The starting design is a minibinder of 70 residues, built against the IIA subunit of a lactose/cellobiose PTS transporter from Faecalibacterium, part of a bacterial sugar-uptake system. Every structure and every binding outcome here is a computed prediction, not a measurement, and may be wrong.

Target sequence: MAEEKKIDLEEMSLEIITNVGTARSMYVEAVEAAKAGNFEEAHNLVAEGEKIFINGHHAHADLVNAKVGVEDLQYMFLVMHAEDQLMSAETLKIVCDQLIDLLEQNASKAN

Starting binder sequence: MSKEEFIKKVLEIAKLGGLSPSEQQEMKEEAEFLFDHSTNPEKRIEAIKGILKEFIRKDRYEELFKIFDQ

Co-folded model of the target and the binder:
């Protein structure tokens, strides 16, 4: 008893790219804030970026569960591009978290 | 908006936003890809804005992205 769900692959992929791009930019901004010593701002930017990323990730879950027909093949490269952006953002967040933690640790040692 | 017009506007935004020549070429290729693989013009514009945000200062978004409205 699986609920059949019609998915607009084009719209979903474009929404993923949009939201993931915004999240990526916020992770980059967070590292810049940490470099300036603004660690509370850095953590807030990462948290806000993650909220935006989760909006894109909801579409990803629907995409993975979508039934794909022959008529959908024209959008498969767009879907693959959206998946690349998702993976890129996940990796970037991990690296950015580590950089912020290191910068904060070094600042506390200097004081 | 035609493919040529879309790409021209993306490159204008990229240049004014301070992207390097290699980043401008990357944005050209991204614009070409999005145009060729999508049919929804509004969603296509929002997607390329999402990508451009990584390279452009946040305080310039509203100013520069209005170029799509011209």
């Amino acid at each position: 008893m699986a609920e059949e769900k019609k998915i607009d692959l084009e719209e979903m992929s474009l929404e993923i790219i949009t939201n993931v791009g915004t999240a990526r930019s916020m992770y980059v901004e967070a590292v810049e804030a940490a470099k300036a010593g603004n660690f509370e701002e850095a953590h807030n930017l990462v948290a806000e970026g993650e909220k935006i990323f989760i909006n894109g990730h909801h579409a990803h879950a629907d995409l993975v569960n979508a039934k794909v027909g022959v008529e959908d093949l024209q959008y498969m490269f767009l879907v693959m591009h959206a998946e690349d952006q998702l993976m890129s953002a996940e990796t970037l967040k991990i690296v950015c978290d580590q950089l912020i933690d290191l910068l904060e640790q070094n600042a506390s040692k200097a004081n | 908006m035609s493919k040529e017009e879309f790409i021209k506007k993306v490159l204008e935004i990229a240049k004014l936003g301070g992207l390097s020549p290699s980043e401008q070429q990357e944005m050209k290729e991204e614009a070409e890809f999005l145009f060729d693989h999508s049919t929804n013009p509004e969603k296509r514009i929002e997607a390329i804005k999402g990508i451009l945000k990584e390279f452009i200062r946040k305080d310039r978004y509203e100013e520069l992205f209005k170029i799509f409205d011209q």

How does this design sit? In the model, binder helices 2 and 3, and the loop between them, lie against helices of the target. On helix 2, binder F33 rests on target F77, L78 and H81, E30 hydrogen-bonds to H81, and H37 covers F77 and L78. In the loop, S38 lies against target E10 and L14, while T39 and N40 hydrogen-bond to E10. On helix 3, K43 forms salt bridges with target E11 and E15, A47 and I51 sit against I17, K53 hydrogen-bonds to T22, and E54 forms a salt bridge with R24. The backbones of E46 and A47 hydrogen-bond to T18.

Below, "the parent" is the best-predicted design so far, and each trial is compared with it. Try to answer each question before reading on.

## Trial 1: positions 39, 53, 54 and 61

What would you expect if T to I at position 39, K to S at position 53, E to R at position 54 and Y to E at position 61 were applied together and tested against the target?

Expect weaker binding, likely; the parent stays as it was. In the parent, E54 on helix 3 pairs with target R24. The new R54 places a second positive charge beside R24, and that repulsion is a plausible cause, even though R54 also hydrogen-bonds to Q85. I39 keeps only the backbone hydrogen bond to E10, S53 trades T22 for a backbone hydrogen bond to S25, and E61 loses a faint contact with S25. The four were not separated.

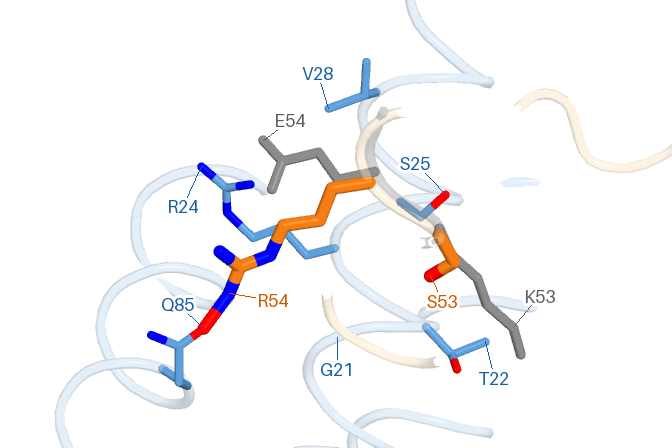
Close-up of E to R at position 54 and K to S at position 53, with the old side chains gray, the new ones orange and target residues including T22, R24, S25 and Q85 blue. The close-ups each come from a single predicted structure, whose polar contacts are dashed; the description keeps to bonds found in a majority of the models.

## Trial 2: positions 37, 39, 46 and 61

Would H to Y at position 37, T to H at position 39, E to T at position 46 and Y to N at position 61 tighten or loosen the grip on the target?

Loosen it, and by a large margin, according to the prediction. The parent is kept. There, H37 covers target F77 and L78, T39 holds E10, the E46 backbone bonds to T18, and Y61 lightly meets S25. The model cannot place this variant reliably, so its new contacts cannot be read. They offer no explanation, and no single substitution can be blamed.

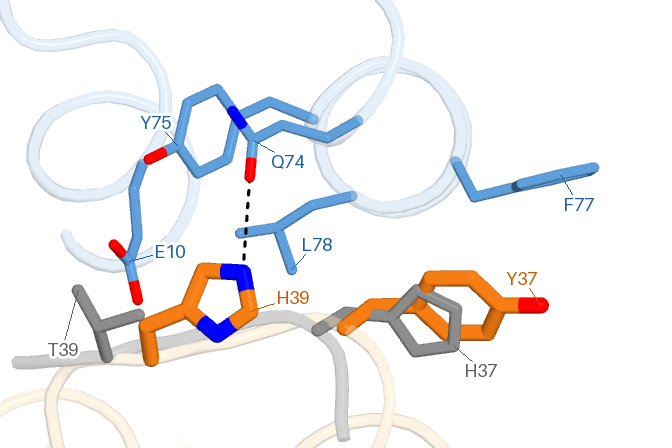
Close-up of H to Y at position 37 and T to H at position 39, with target residues E10, Q74, Y75, F77 and L78.

## Trial 3: position 43

What is the expected binding outcome of K to D at position 43, made alone?

Probably diminished binding, so K43 stays in the parent. This residue, near the start of helix 3, forms salt bridges with target E11 and E15 and also lies against L14. D43 keeps only the L14 contact, though A47 gains one with L14 too. The likely reason is charge: aspartate is negative, like the two glutamates it now faces, so attraction gives way to repulsion.

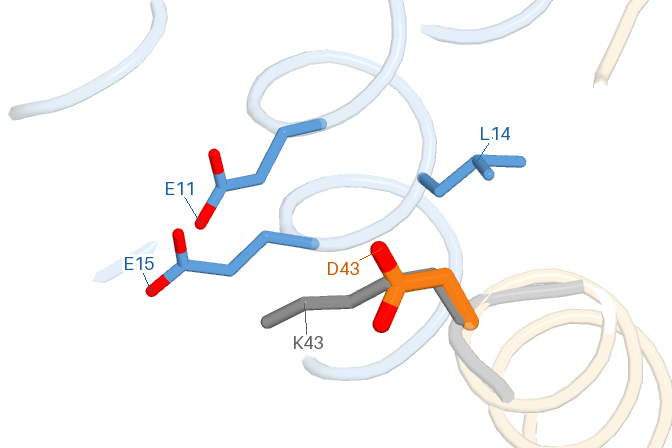
Close-up of K to D at position 43, with target residues E11, L14 and E15.

## Trial 4: position 54

When you have a moment, how does the variant with E to L at position 54 compare with the parent in its affinity for the target?

It is predicted to outperform the parent, and L54 is carried forward. This may surprise you, since E54 had a salt bridge with target R24 and leucine cannot form one. L54 instead lies against R24. One inference is that leucine suits the nonpolar stretch of the arginine side chain, and that this contact is worth more here than the charge pair.

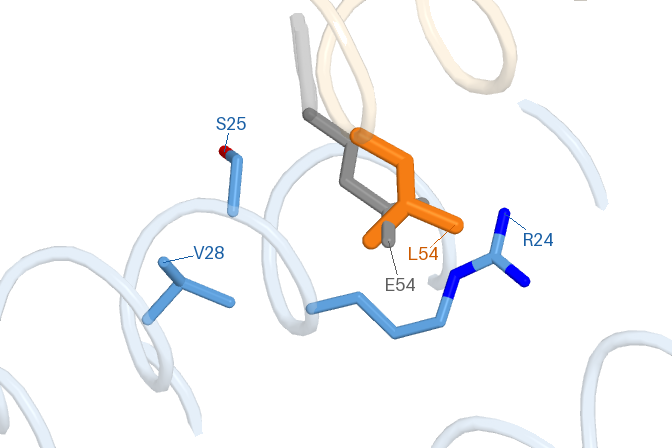
Close-up of E to L at position 54, with target residues R24, S25 and V28.

## Trial 5: position 37

Explain what H to V at position 37 does to the binding of the binder.

It is predicted to impair binding, and H37 remains in the parent. At the end of helix 2, H37 now makes light contact with target Q74, Y75, F77 and L78. V37 settles firmly against L78 but gives up the other three. Valine is smaller than histidine, so reduced reach across this patch may explain the loss.

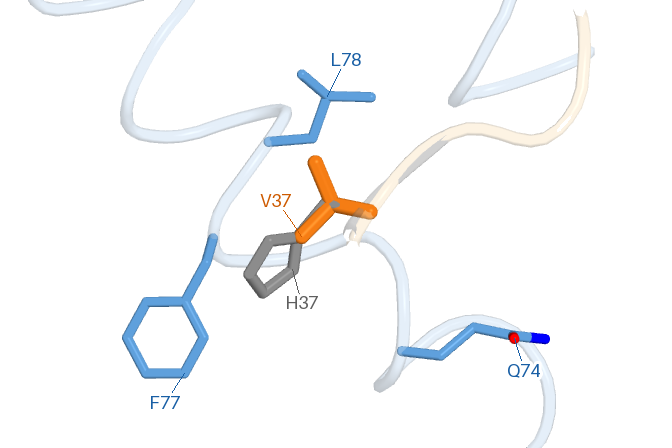
Close-up of H to V at position 37, with target residues Q74, F77 and L78.

## Trial 6: positions 47, 51, 53 and 61

What would you expect if A to S at position 47, I to V at position 51, K to E at position 53 and Y to H at position 61 were applied together?

Expect much weaker binding, probably; none of the four is kept. Yet the modelled contacts look respectable. S47 keeps the A47 contacts with target I17 and T18 and adds hydrogen bonds to the L14 backbone and to T18. E53 still bonds to T22, and H61 stays near S25. V51 has a looser hold on I17 than I51 did. These contacts do not explain so large a drop, and the substitutions came as a group.

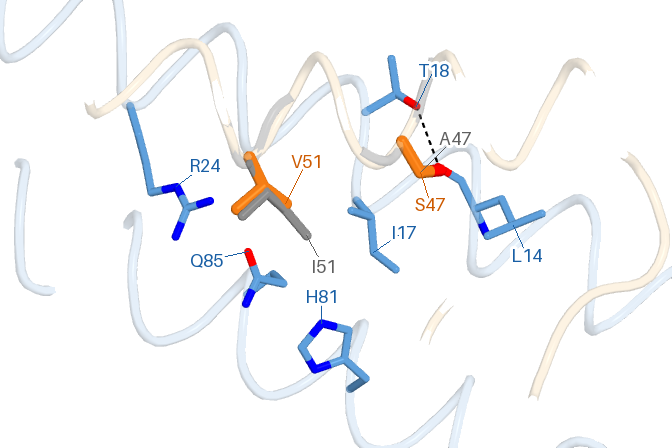
Close-up of A to S at position 47 and I to V at position 51, with target residues including L14, I17, T18 and R24.

## Trial 7: positions 33, 34, 50 and 53

Would F to S at position 33, L to F at position 34, G to A at position 50 and K to H at position 53 tighten or loosen the grip on the target?

Loosen it, by a wide predicted margin, so the parent is unchanged. Its F33 covers target F77, L78 and H81, L34 lightly meets L14, I17 and L78, G50 runs close to the helix around T18 and G21, and K53 bonds to T22. The variant has no dependable modelled position. Replacing F33 with small, polar serine would remove nonpolar contact, a likely contributor, but the other three changes may matter too.

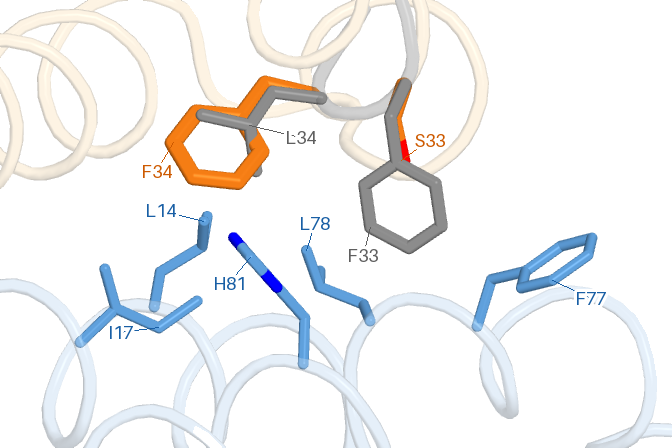
Close-up of L to F at position 34 and F to S at position 33, with target residues L14, I17, F77, L78 and H81.

## Trial 8: positions 30, 38, 39 and 43

What is the expected binding outcome of E to Q at position 30, S to H at position 38, T to R at position 39 and K to H at position 43?

Probably greatly diminished binding, and the parent carries on without them. All four positions are in use: E30 bonds to target H81, S38 lies against E10 and L14, T39 bonds to E10, and K43 pairs with E11 and E15. The variant's own contacts are too uncertain to interpret. Histidine carries less positive charge than lysine at ordinary pH, so a weaker pairing at position 43 may contribute, though nothing here isolates it.

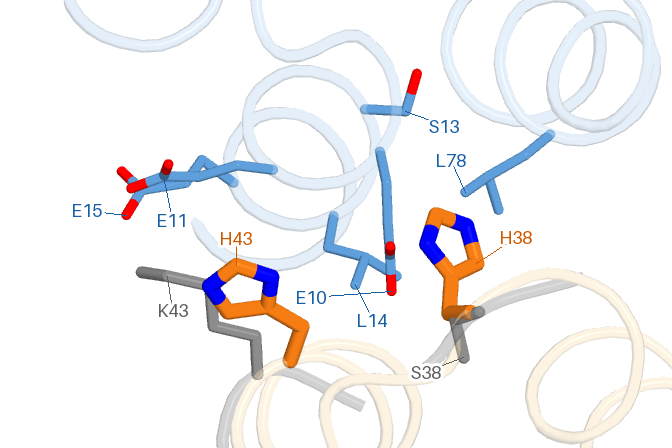
Close-up of K to H at position 43 and S to H at position 38, the variant laid onto the earlier design's pose, with target residues including E10, E11, L14 and E15.

## Trial 9: positions 38, 46 and 53

When you have a moment, how does the variant with S to H at position 38, E to D at position 46 and K to R at position 53 compare with the parent?

It is predicted to fall far short, and the parent stays. Positions 46 and 53 change conservatively, each keeping its charge, whereas S38, a small loop residue against target E10 and L14, becomes a much larger ring. That size change is a reasonable suspect, but only a suspect: the model gives no reliable placement, and the three changes came together.

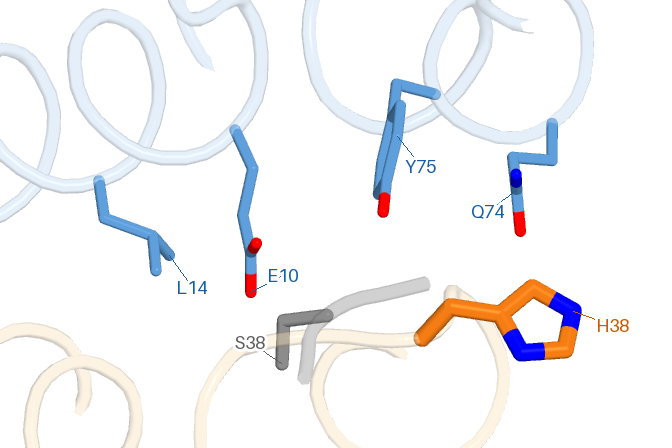
Close-up of S to H at position 38, with target residues E10, L14, Q74 and Y75.

## Trial 10: position 7

Explain what I to V at position 7 does to the binding of the binder.

It is predicted to leave binding about unchanged, and I7 is retained. This residue is on helix 1, with no steady contact to the target before or after. Swapping one nonpolar side chain for a slightly smaller one, away from the interface, plausibly changes little.

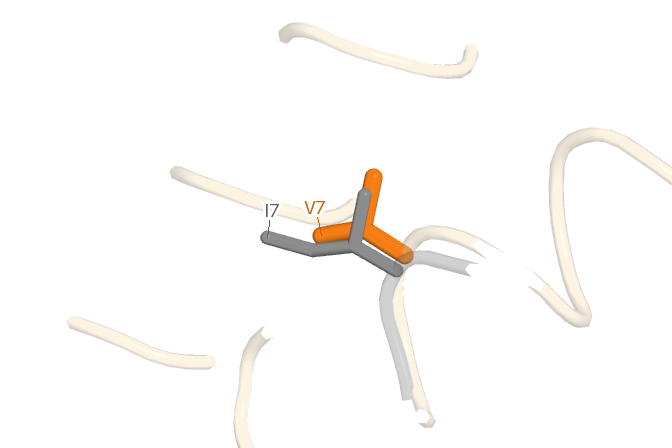
Close-up of I to V at position 7, where no target residue is close enough to be drawn.

## Trial 11: position 46

What would you expect if E to M at position 46 were applied to the binder and tested against the target?

Expect roughly unchanged binding, by prediction; E46 is retained. On helix 3, the backbone at this position hydrogen-bonds to target T18, and it still does so with methionine, whose side chain also rests against T18. Since the bond comes from the backbone, it likely tolerates a change of side chain. The added contact brings no visible predicted gain.

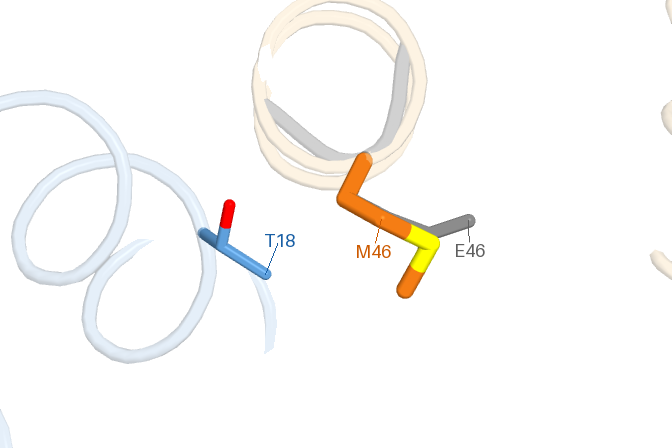
Close-up of E to M at position 46, with target residue T18.

## Trial 12: positions 33, 61 and 70

Would F to L at position 33, Y to R at position 61 and Q to N at position 70 tighten or loosen the grip on the target?

Loosen it, again by a large predicted margin, and the parent keeps all three of its residues. Q70, at the chain end, has no steady target contact, and Y61 only lightly meets target S25. F33 is the one with substantial contacts, to F77, L78 and H81. Leucine is nonpolar too but lacks the aromatic ring, which may matter there. With no trustworthy pose for the variant, that remains a guess.

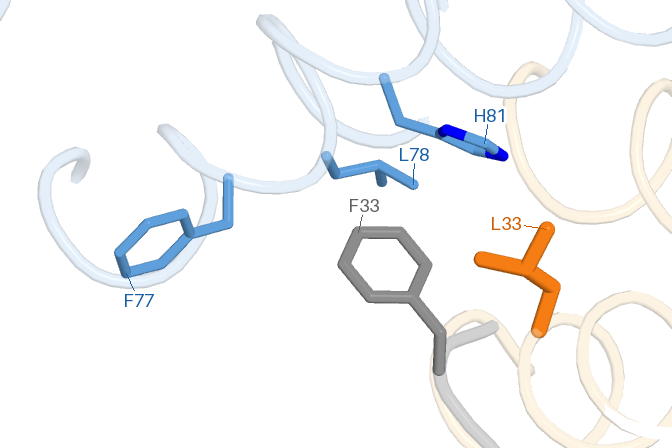
Close-up of F to L at position 33, the variant laid onto the earlier design's pose, with target residues F77, L78 and H81.

## Trial 13: position 51

What is the expected binding outcome of I to V at position 51, now tested alone?

Probably unchanged binding, so the parent keeps I51. On helix 3, I51 sits against target I17. V51 touches I17, R24 and Q85 only lightly, while H37 gains a firmer contact with L78. Valine is slightly smaller but still nonpolar, which may be why little changes. The result also suggests that this substitution was not, by itself, what sank the group in Trial 6.

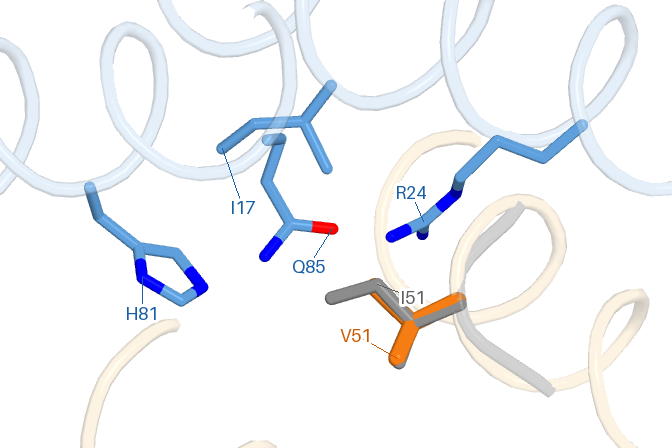
Close-up of I to V at position 51, with target residues I17, R24, H81 and Q85.

## Trial 14: positions 33, 38, 46 and 51

When you have a moment, how does the variant with F to K at position 33, S to G at position 38, E to D at position 46 and I to L at position 51 compare with the parent?

It is predicted to fall far short, and the parent is untouched. F33 rests on target F77, L78 and H81, and a charged lysine is poorly matched to the nonpolar part of that surface, a likely problem. S38 also loses its side chain altogether, and I51 changes shape. The model settles on no clear arrangement, so their shares cannot be divided.

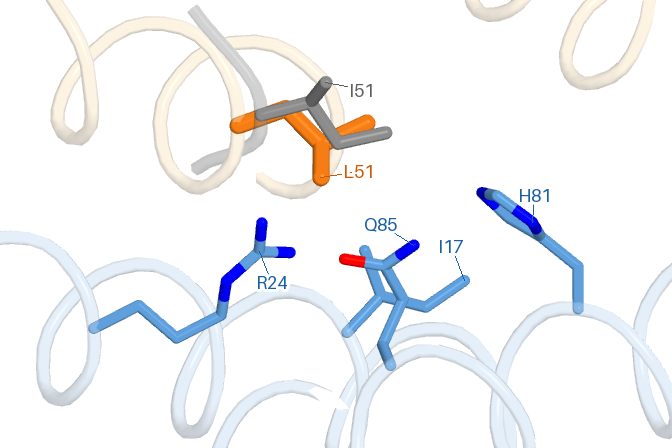
Close-up of I to L at position 51, with target residues I17, R24, H81 and Q85.

## Trial 15: positions 33, 34, 39 and 54

Explain what F to M at position 33, L to D at position 34, T to A at position 39 and L to F at position 54 do together to the binding of the binder.

They are predicted to impair it severely, and the parent goes on without them. L34 on helix 2 lightly meets target L14, I17 and L78, all nonpolar, so a negatively charged aspartate there is a likely fault. Alanine at position 39 also cannot make a side-chain hydrogen bond to E10. No reliable pose emerges, and M33 and F54 remain unjudged on their own.

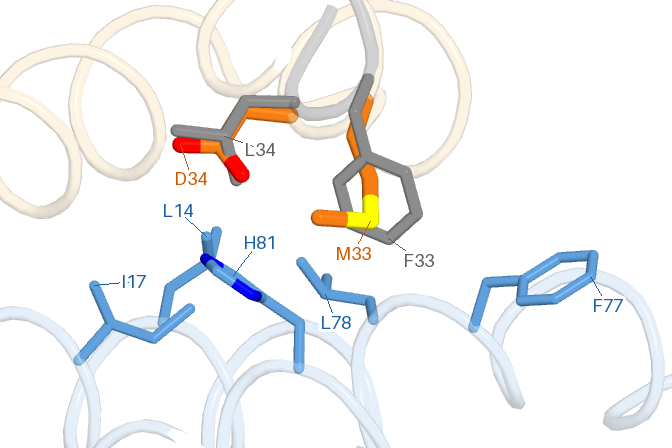
Close-up of F to M at position 33 and L to D at position 34, with target residues L14, I17, F77, L78 and H81.

## Trial 16: positions 37, 38 and 50

What would you expect if H to R at position 37, S to T at position 38 and G to A at position 50 were applied together?

Expect stronger binding, probably; all three are carried forward. R37 lightly meets target E10, F77 and L78. T38 keeps the contacts with E10 and L14 and adds L78, while A50 lies against T18 and G21, where G50 had only loose contact. In exchange, K43 loses its salt bridge with E15 and K53 its bond to T22. Small added nonpolar groups at positions 38 and 50 may help, but the three substitutions share the credit.

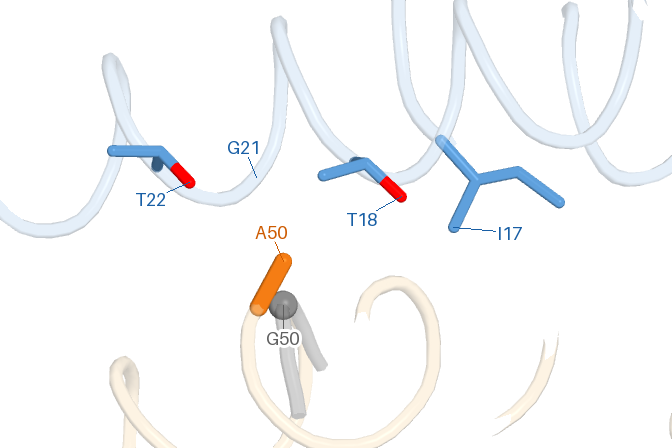
Close-up of G to A at position 50, with target residues I17, T18, G21 and T22.

## Trial 17: positions 33, 43 and 50

Would F to Y at position 33, K to R at position 43 and A to S at position 50 tighten or loosen the grip on the target?

Loosen it, and greatly, by prediction; the parent keeps F33, K43 and A50. On paper there are gains. Y33 hydrogen-bonds to the backbone of target F77, R43 pairs with both E11 and E15, and S50 bonds to the backbone of I17. But Y33 loses its contact with L78, and A47 loses both its contact with I17 and its backbone bond to T18. Those losses may matter more, though the contacts hardly account for the size of the drop.

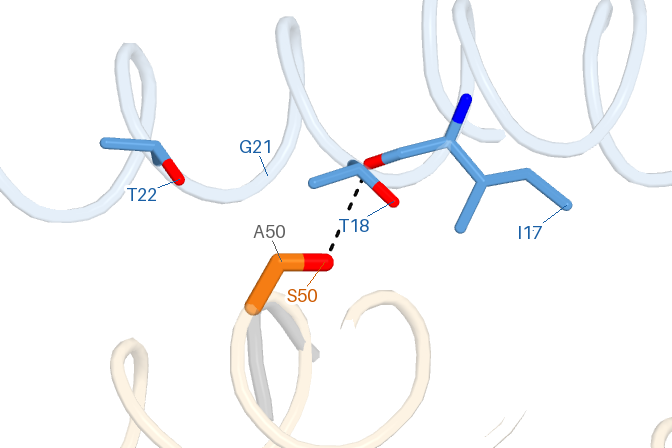
Close-up of A to S at position 50, with target residues I17, T18, G21 and T22.

## Trial 18: positions 37, 39, 46 and 58

What is the expected binding outcome of R to W at position 37, T to S at position 39, E to K at position 46 and K to L at position 58?

Probably far weaker binding, and the parent is kept. W37 lies against target Q74 and F77, S39 retains both hydrogen bonds to E10, and K46 stays loosely near T18. L58, on helix 4, still rests against E29 but no longer offers a positive charge to that acidic residue, which may cost something. K43 also loses contact with L14. These modest changes do not fully explain the result.

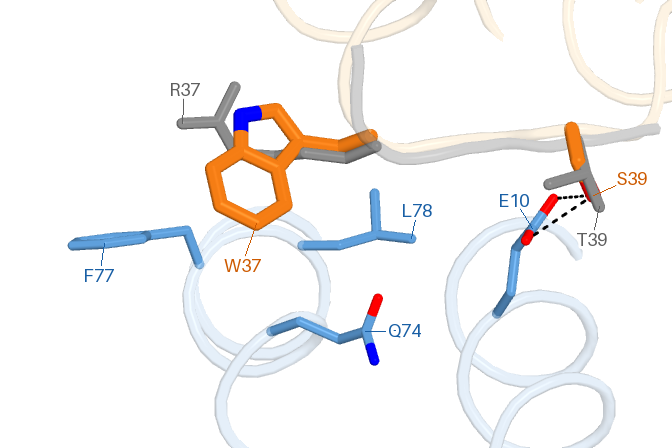
Close-up of R to W at position 37 and T to S at position 39, with target residues E10, Q74, F77 and L78.

## Trial 19: positions 2, 8, 57 and 61

When you have a moment, how does the variant with S to T at position 2, K to N at position 8, R to K at position 57 and Y to R at position 61 compare with the parent?

It is predicted to outperform the parent, and all four are carried forward. Positions 2, 8 and 57 have no steady target contact before or after. On helix 4, Y61 only lightly met target S25, whereas R61 forms a salt bridge with E29. That pairing of opposite charges is the likeliest source of the gain, although the four were not tested separately.

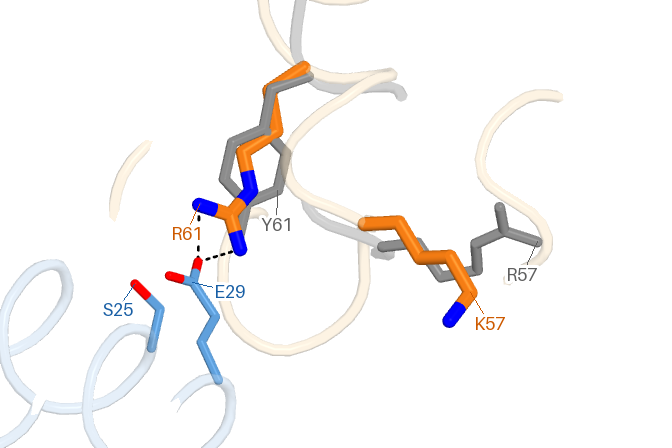
Close-up of Y to R at position 61 and R to K at position 57, with target residues S25 and E29.

## The design that results

The last parent is the overall best, predicted to bind far better than the starting design. It differs at eight positions: T2, N8, R37, T38, A50, L54, K57 and R61.

Final binder sequence: MTKEEFINKVLEIAKLGGLSPSEQQEMKEEAEFLFDRTTNPEKRIEAIKAILKLFIKKDRREELFKIFDQ

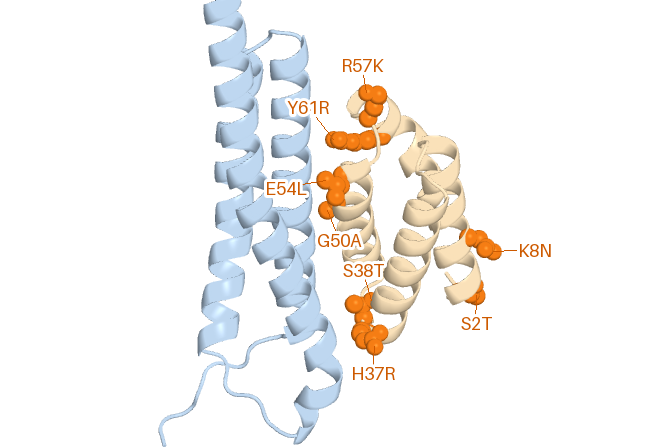
The whole final complex, target pale blue and binder pale orange, with the side chains that differ from the start shown as orange spheres.

## What does this target want from a binder?

The predictions favor a nonpolar and aromatic core with well-matched charges around it. At position 33, keep phenylalanine over target F77, L78 and H81: S, L, K, M and Y all appeared in groups that fared far worse, though none was tested alone. Position 51 needs a nonpolar side chain against I17, and I and V look equivalent.

At position 43, a positive charge suits E11 and E15. Aspartate alone is predicted to hurt, while arginine was tried only within a failing group. At position 54, leucine against R24 is favored over glutamate, and a positive charge there is best avoided.

In the loop, threonine at position 38 belongs to a favored group, while histidine and glycine appeared only in poor ones. Threonine at position 39 is worth keeping for its bonds to E10, since every group that replaced it lost ground. Position 50 seems to suit alanine, which appeared in one poor group but also in a favored one. At position 37, valine alone is predicted to hurt, and arginine came in with a favored group.

Arginine at position 61 can reach E29, but it also appeared in a poor group alongside a change at F33, so it probably cannot make up for a damaged core. Position 46 works mainly through its backbone and tolerates methionine. Finally, be wary of counting contacts: several variants with plausible new hydrogen bonds were still predicted to bind far less well.